Designing a minibinder against a thioredoxin domain-containing protein

How do you hold on to a surface where greasy side chains lie among charges and exposed backbone? That is the problem posed by this site on a thioredoxin domain-containing protein from Gammaproteobacteria. Covering nonpolar groups is generally favorable, but each polar group covered along with them needs a partner to replace the water it loses. Nothing here has been measured: every structure and every effect on binding is a prediction.

Here is the target: MNNATHSRGTTNHGKFLDEEININLNNQDEHWALLQVLPIECDLKCQDNTYMLRQVNTLLGKNMDRVQRYILFNRSYENQYQYLNNYPKVIVLDKPETLYNKLSKMDDGIFIVDPFGKIILGYNQNFEAKGLLKDLKKLLKYSKI

And here is our starting binder, a helical protein of 89 residues: MTEEERRRRAHELDREAGRAAQEDPELSRQLRRVLQAYFELEGEADAERFRELVDELAEILEAKGFDPEDIAILVRAYREAADETLAEQ

Computed backbone of the complex, before any changes:
Amino acid sequence: MNNATHSRGTTNHGKFLDEEININLNNQDEHWALLQVLPIECDLKCQDNTYMLRQVNTLLGKNMDRVQRYILFNRSYENQYQYLNNYPKVIVLDKPETLYNKLSKMDDGIFIVDPFGKIILGYNQNFEAKGLLKDLKKLLKYSKI
Amino acid sequence: MTEEERRRRAHELDREAGRAAQEDPELSRQLRRVLQAYFELEGEADAERFRELVDELAEILEAKGFDPEDIAILVRAYREAADETLAEQ
Repeated sequence: MNNATHSRGTTNHGKFLDEEININLNNQDEHWALLQVLPIECDLKCQDNTYMLRQVNTLLGKNMDRVQRYILFNRSYENQYQYLNNYPKVIVLDKPETLYNKLSKMDDGIFIVDPFGKIILGYNQNFEAKGLLKDLKKLLKYSKI
Repeated sequence: MTEEERRRRAHELDREAGRAAQEDPELSRQLRRVLQAYFELEGEADAERFRELVDELAEILEAKGFDPEDIAILVRAYREAADETLAEQ
């Protein structure tokens, strides 16, 4: 039947990952990160999520520069992601295929990553921007970075 | 030390602990536990758990060679963040 003691945050709030994953970002900037992992076929919803993450970053106001947006995709399919030309501030990560394969198999495709490259929270593609923004503001309040 | 200087030092120490954790799984796990407990704060029972985890973090930092005065600054900063979060509820 139901699990009466369910975890929360799957759609509106992120969930802490069971496994500690470090994606080895360039930590010399020491920024928080919003990471979107793109499926091989990035449809209109996937592309809309890229837009929504930009909106979240903008809504941080004075804290906007504490967060960097990153994208990870399978480099063999790079030509499928030309829409990213509309997002010049997004950094496309160059990471091993094994990391891409690991992250792309998770139900989540959107992550908040701390300044040292550790994935903190995951979100599925149906996330609500207000919930992510609330989570991110709470993390930024905790962090003095 | 002024409050501004203390906050700036706490910022530096948080960053130093994070860098140390990149090569130290024990410290990394404890920093994550503290962060998760902070994120899940809703009441006094949660605050008690958070403070216990911060105390454990302090013990780990001491064992790793952090200066006791620096540890105290960091611990205070974490506890103040928790108190502020609960006051807003």

Helices 1, 2 and 4 of the binder face the target. We compare each design with the best so far, which I'll call the working design. Substitutions are always in the binder, and I'll identify target residues as we meet them.

1. We begin with R15K, G18A, Q22D and L31V, and here's the deal: predicted binding is far worse. Originally, R15 forms a salt bridge with target E30 and Q22 hydrogen-bonds to the backbone of target F116, while G18 and L31 only graze the target. The variant cannot be placed reliably, so we can't single out a cause. We keep the starting design.

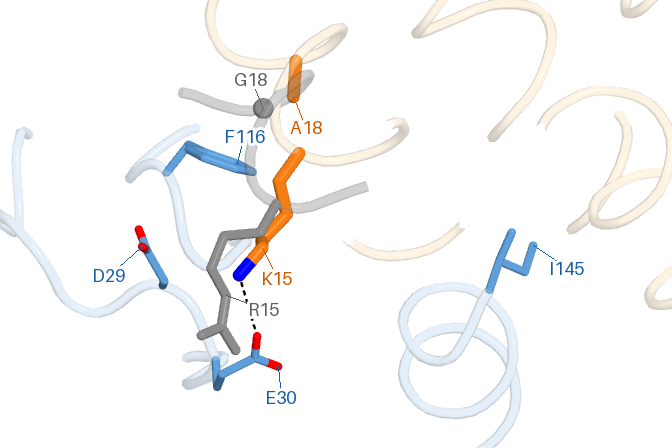
R15K and G18A near target D29, E30, F116 and I145, with old side chains in gray, new ones in orange and target residues in blue. Only one of the repeated predictions is pictured each time, with dashes for its possible hydrogen bonds; the text goes by what most predictions agree on, which may be fewer bonds.

2. For S28T, the predicted strength of binding shrinks. On helix 2, serine hydrogen-bonds to target E20 and K118, whereas threonine hardly reaches either. Both have a hydroxyl, so the added methyl probably makes it harder to aim. Serine stays.

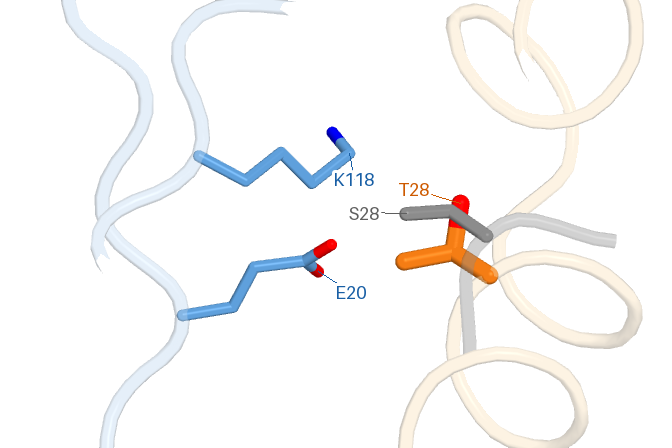
S28T with target E20 and K118.

3. Next, G18E is predicted to bind about as tightly as the working design. Glycine only brushes target F116; glutamate rests against it and forms a salt bridge with target K118. But binder R15 and Y38 lose packing elsewhere, perhaps cancelling the benefit. We keep glycine.

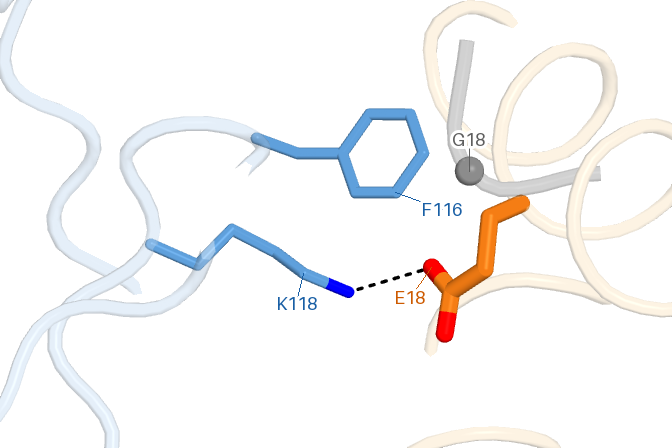
G18E with target F116 and K118.

4. Now take R19Y, Q22M, Q36F and Y38L together: the modelled binding is far worse. R19 and Q22 normally lie against target F116, Q36 against target F16, and Y38 against target K138 and Y142. With all four replaced, no dependable binding arrangement emerges, leaving no new contacts to interpret. We discard the set.

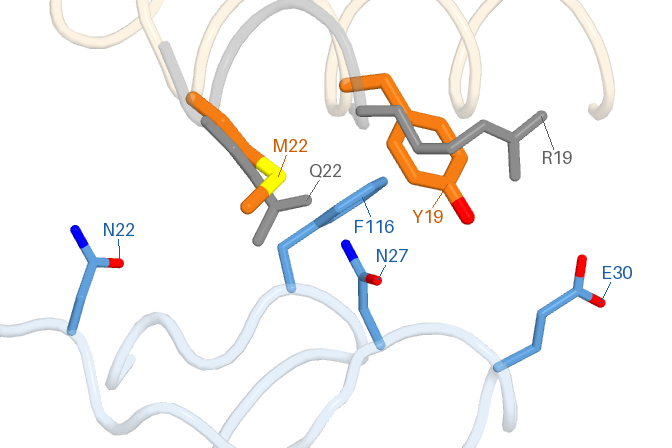
R19Y and Q22M near target N22, N27, E30 and F116.

5. For A81L, the predicted strength of binding grows sharply. This alanine on helix 4 makes no lasting contact, but leucine reaches target K141, Y142 and I145. It probably fills unused space against a ring and aliphatic carbons. On helix 1, D14 also picks up target I145, and R15 gains hydrogen bonds to target S143. This becomes the working design.

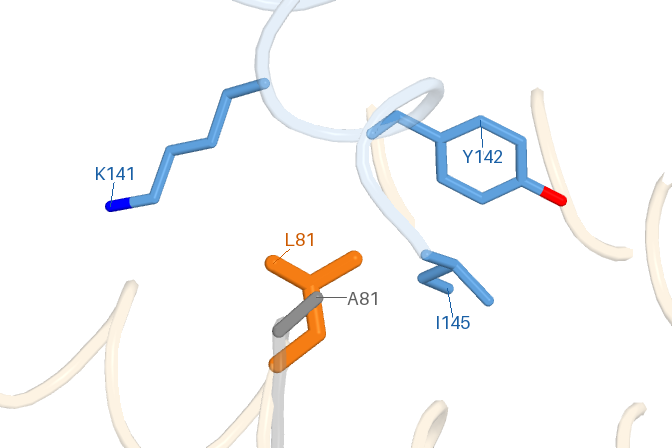
A81L with target K141, Y142 and I145.

6. The variant with E40Q and L81F is expected to bind more tightly than the working design. Q40 settles against target T10, where glutamate had no steady partner, and F81 touches the same residues as leucine. Binder Y38 and F39 gain hydrogen bonds at target K138 and T11, respectively, although F39 loses one to K138. We can't divide the credit, and both substitutions go forward.

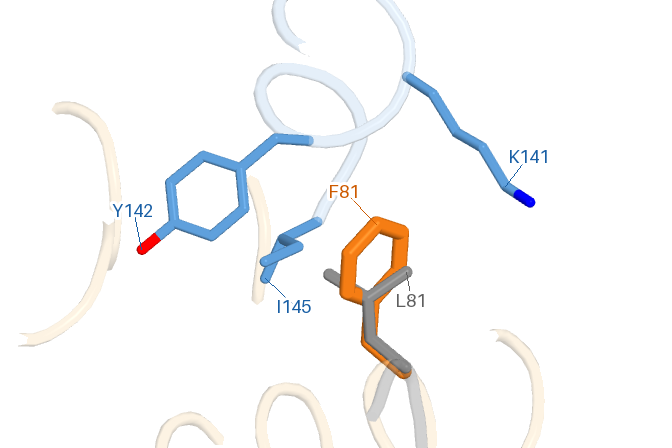
L81F with target K141, Y142 and I145.

7. Here's the story with V34L and Q40K: predicted binding is about the same. Leucine skims target Y142 just as valine does, and lysine takes over glutamine's contact with target T10. Similar contacts fit a similar outcome, and we adopt neither.

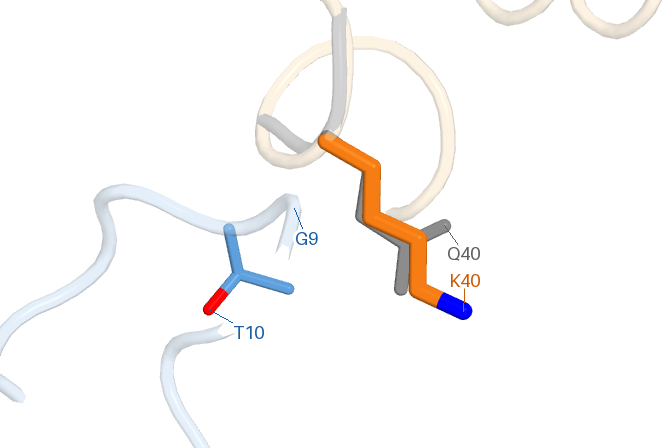
Q40K with target G9 and T10.

8. For Y38R, the computed strength of binding shrinks sharply. Tyrosine lies against target K138 and Y142 and hydrogen-bonds to the K138 backbone. Arginine shifts toward target Y142 and I145, bonding to the Y142 backbone instead. An aromatic ring plausibly suits this spot better than another positive charge near the target's lysines. Tyrosine stays.

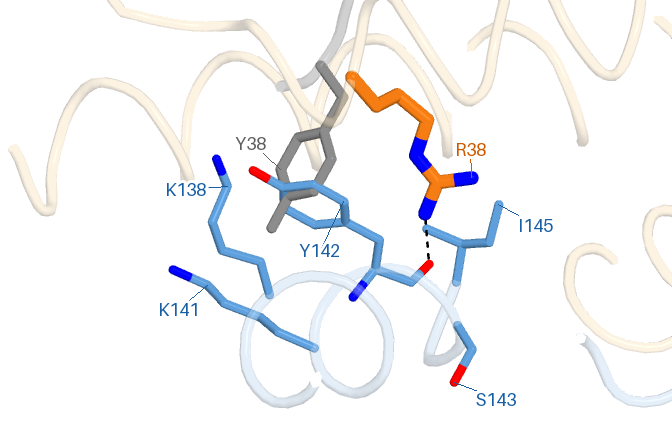
Y38R with target K138, K141, Y142, S143 and I145.

9. With H11G, the binder is predicted to hold less tightly than the working design. This histidine on helix 1 hydrogen-bonds to target E30 and to the backbone of target S143 and I145. Glycine keeps only a faint touch on I145, and its flexibility may also loosen the helix. We keep histidine.

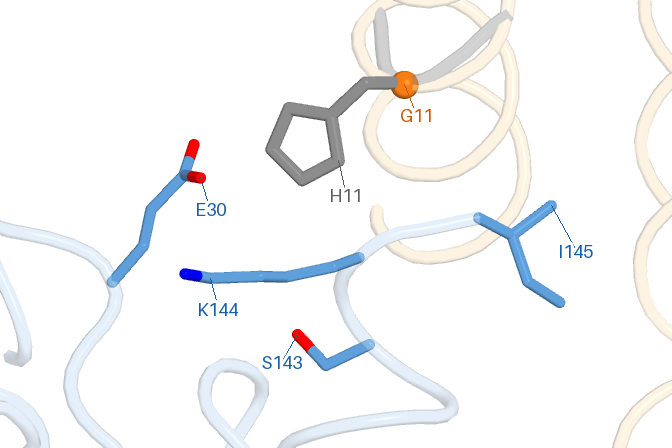
H11G with target E30, S143, K144 and I145.

10. What about R15N? Predicted binding is about the same. Arginine's salt bridge with target E30 and contact with target F116 give way to asparagine resting on target D29. Meanwhile, binder R32 gains a salt bridge with target E20. The original bridge appears dispensable, or at least replaceable, but we retain R15.

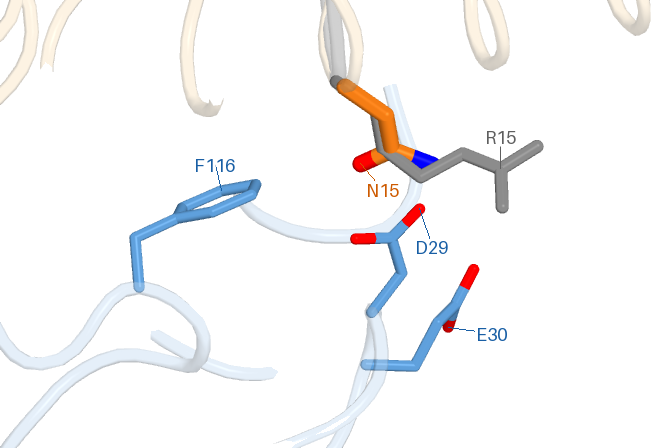
R15N with target D29, E30 and F116.

11. For L13F, D14E, L41I and F81L together, the predicted strength of binding grows. D14 has no steady contact at this stage, but E14, one carbon longer, hydrogen-bonds to target S143 and the backbone of target K144, and lies against target I145. Position 13 remains off the interface, I41 just brushes target T11, and L81 keeps target K141 and Y142 while releasing I145. Glutamate's reach is an attractive explanation, though this design doesn't isolate it. All four enter the working design.

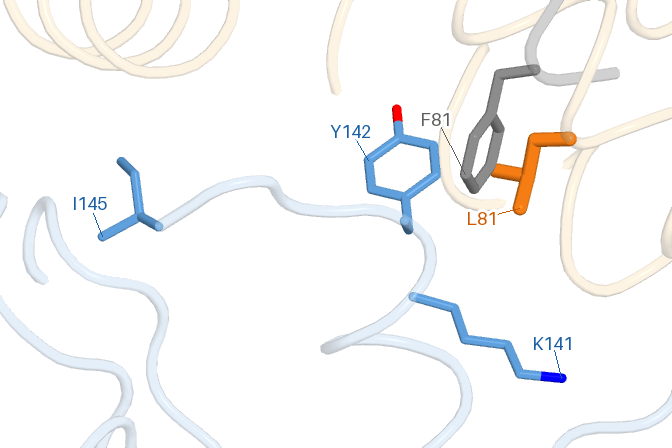
F81L with target K141, Y142 and I145.

12. The L35F and Q40L variant is modelled to bind far less tightly than the working design. L35 nestles against target I120, L139 and Y142. Phenylalanine keeps those partners and adds target F16, but the backbone hydrogen bond to Y142 disappears. L40 trades glutamine's contact with target T10 for F16, and binder E14 loses its bond to target S143. The extra nonpolar bulk may disturb the fit, though either substitution could be responsible. Neither is kept.

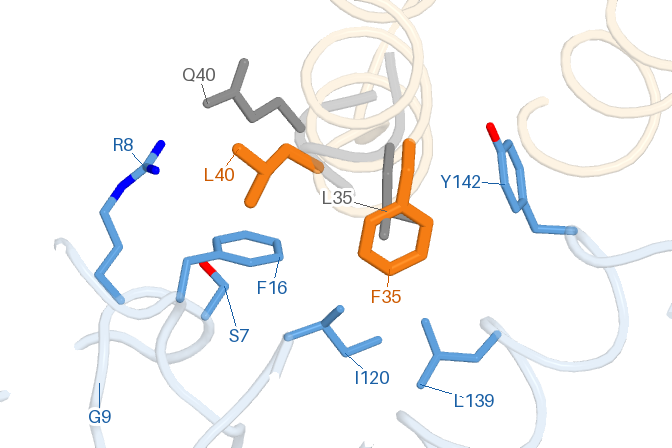
L35F and Q40L near target G9, F16, I120, L139 and Y142.

13. Here's how Q36M plays out: expected binding is about the same. Both side chains lie against target F16, suggesting that this contact needs a flexible chain more than an amide. Binder E42 loses a hydrogen bond to target T10 without evident cost. We keep glutamine.

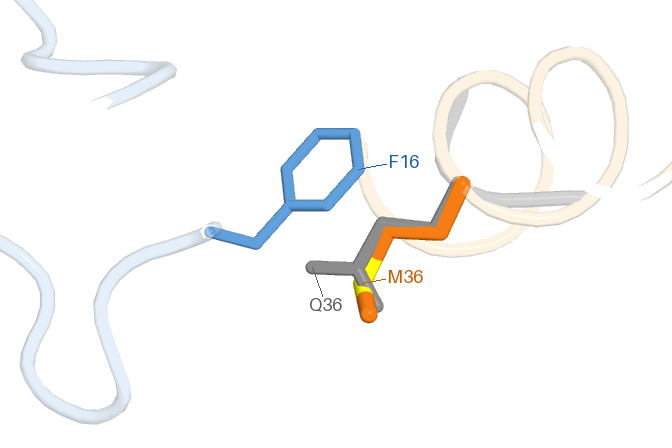
Q36M with target F16.

14. For E14D with Q22K, the predicted strength of binding falls steeply. The shorter aspartate loses the hydrogen bonds to target S143 and K144 and scarcely reaches target I145. Lysine still touches target F116, but lacks glutamine's bond to its backbone. Either loss could matter, and we leave both substitutions behind.

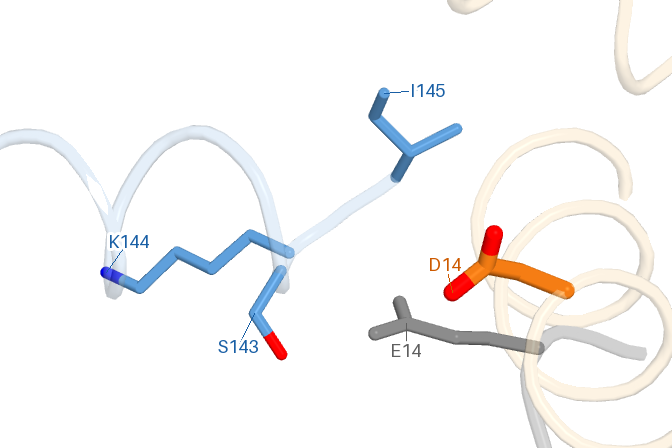
E14D with target S143, K144 and I145.

15. Alone, E14V is predicted to bind less tightly than the working design. Valine preserves the contact with target I145, but its side chain cannot hydrogen-bond to target S143 or K144. This single substitution suggests that glutamate's polar reach matters, although valine is also a poorer helix former. E14 stays.

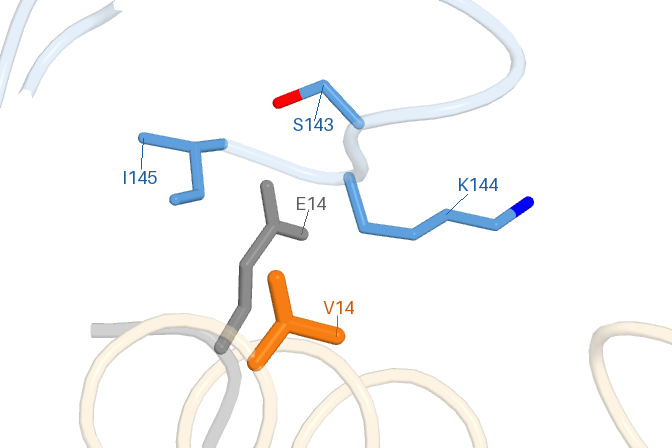
E14V with target S143, K144 and I145.

16. Now consider R7Y, L35E, Q40K and Y78E: computed binding is worse. Y7 makes a new contact with target K144, K40 loses target T10, and E78 touches target Y142 as tyrosine did. E35 keeps leucine's neighbors, target I120, L139 and Y142, but loses the backbone hydrogen bond. A charge in that nonpolar patch is probably costly, though we can't separate it from the other changes. The working design stands.

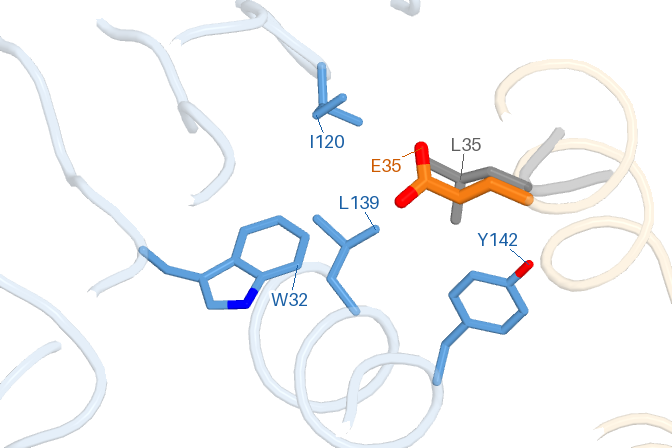
L35E with target W32, I120, L139 and Y142.

17. For A10L, E14S, R19N and E88R, the predicted strength of binding shrinks greatly. Position 10 moves from target K144 to I145, and S14 loses glutamate's hydrogen bonds. N19 keeps target F116 but gives up arginine's salt bridge with target D29. R88 replaces a salt bridge to target K141 with like charges side by side. Several of these could hurt, and we take none forward.

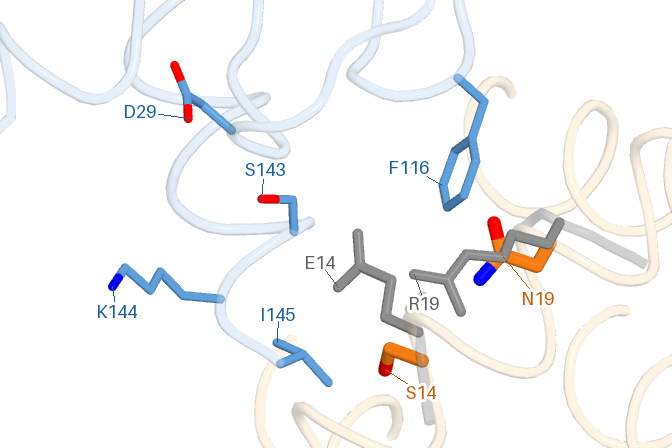
E14S and R19N near target D29, F116, S143, K144 and I145.

18. The E14R and F39L variant is expected to bind less tightly than the working design. Arginine, long and polar like glutamate, still reaches target S143 and I145 and bonds to their backbone. L39 keeps target F16, K138 and L139 and adds L121, but loses phenylalanine's contacts with target N12 and D135, along with the backbone hydrogen bonds to target T10 and T11. The ring may help seat that target loop, but its removal isn't tested alone. We keep E14 and F39.

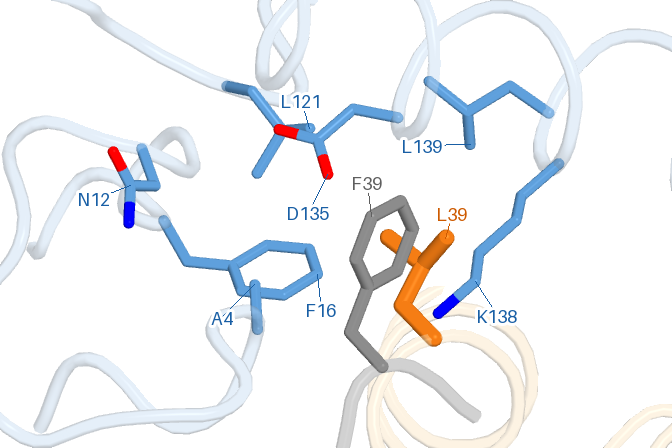
F39L with target N12, F16, L121, D135, K138 and L139.

The best design overall is design 11, which differs from the start by L13F, D14E, E40Q, L41I and A81L. It is predicted to bind far better, and its modelled interface is a confident one.

Its sequence is: MTEEERRRRAHEFEREAGRAAQEDPELSRQLRRVLQAYFQIEGEADAERFRELVDELAEILEAKGFDPEDIAILVRAYRELADETLAEQ

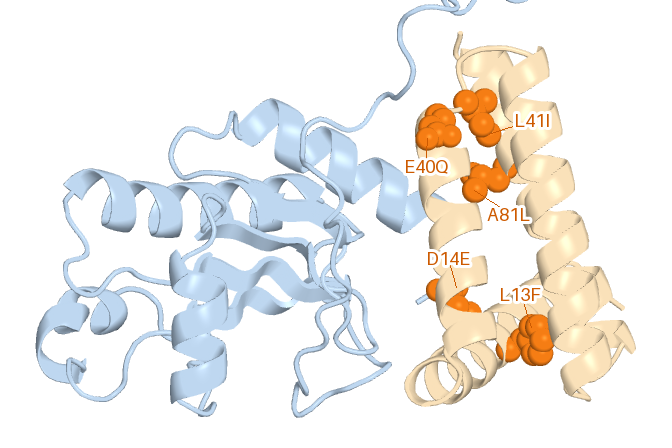
The whole final complex, with the target in pale blue, the binder in pale orange and side chains that differ from the start as orange spheres.

So what does this target want? The predictions favor a nonpolar center, with binder L35, Y38 and F39 covering target F16, I120, K138, L139 and Y142. Helix 4 completes it with Y78 and a sizeable hydrophobic residue at 81, where replacing alanine with leucine gives the clearest single gain.

Around that center, they favor polar side chains of suitable reach: E14, supported by H11, at the target's S143 to I145 tail, and a small serine at 28 for target E20 and K118. Binder Q22 bonds to the backbone of target F116, and R19 and E88 pair with target D29 and K141, though these three are never tested singly. Binder positions 15, 18, 34 and 36 tolerate some variation.

The predictions argue against arginine at 38, glycine at 11, threonine at 28 and valine at 14. Less certainly, because they come with other changes, avoid extra bulk or charge at 35, a smaller side chain at 39, short polar residues at 14 and a positive charge at 88.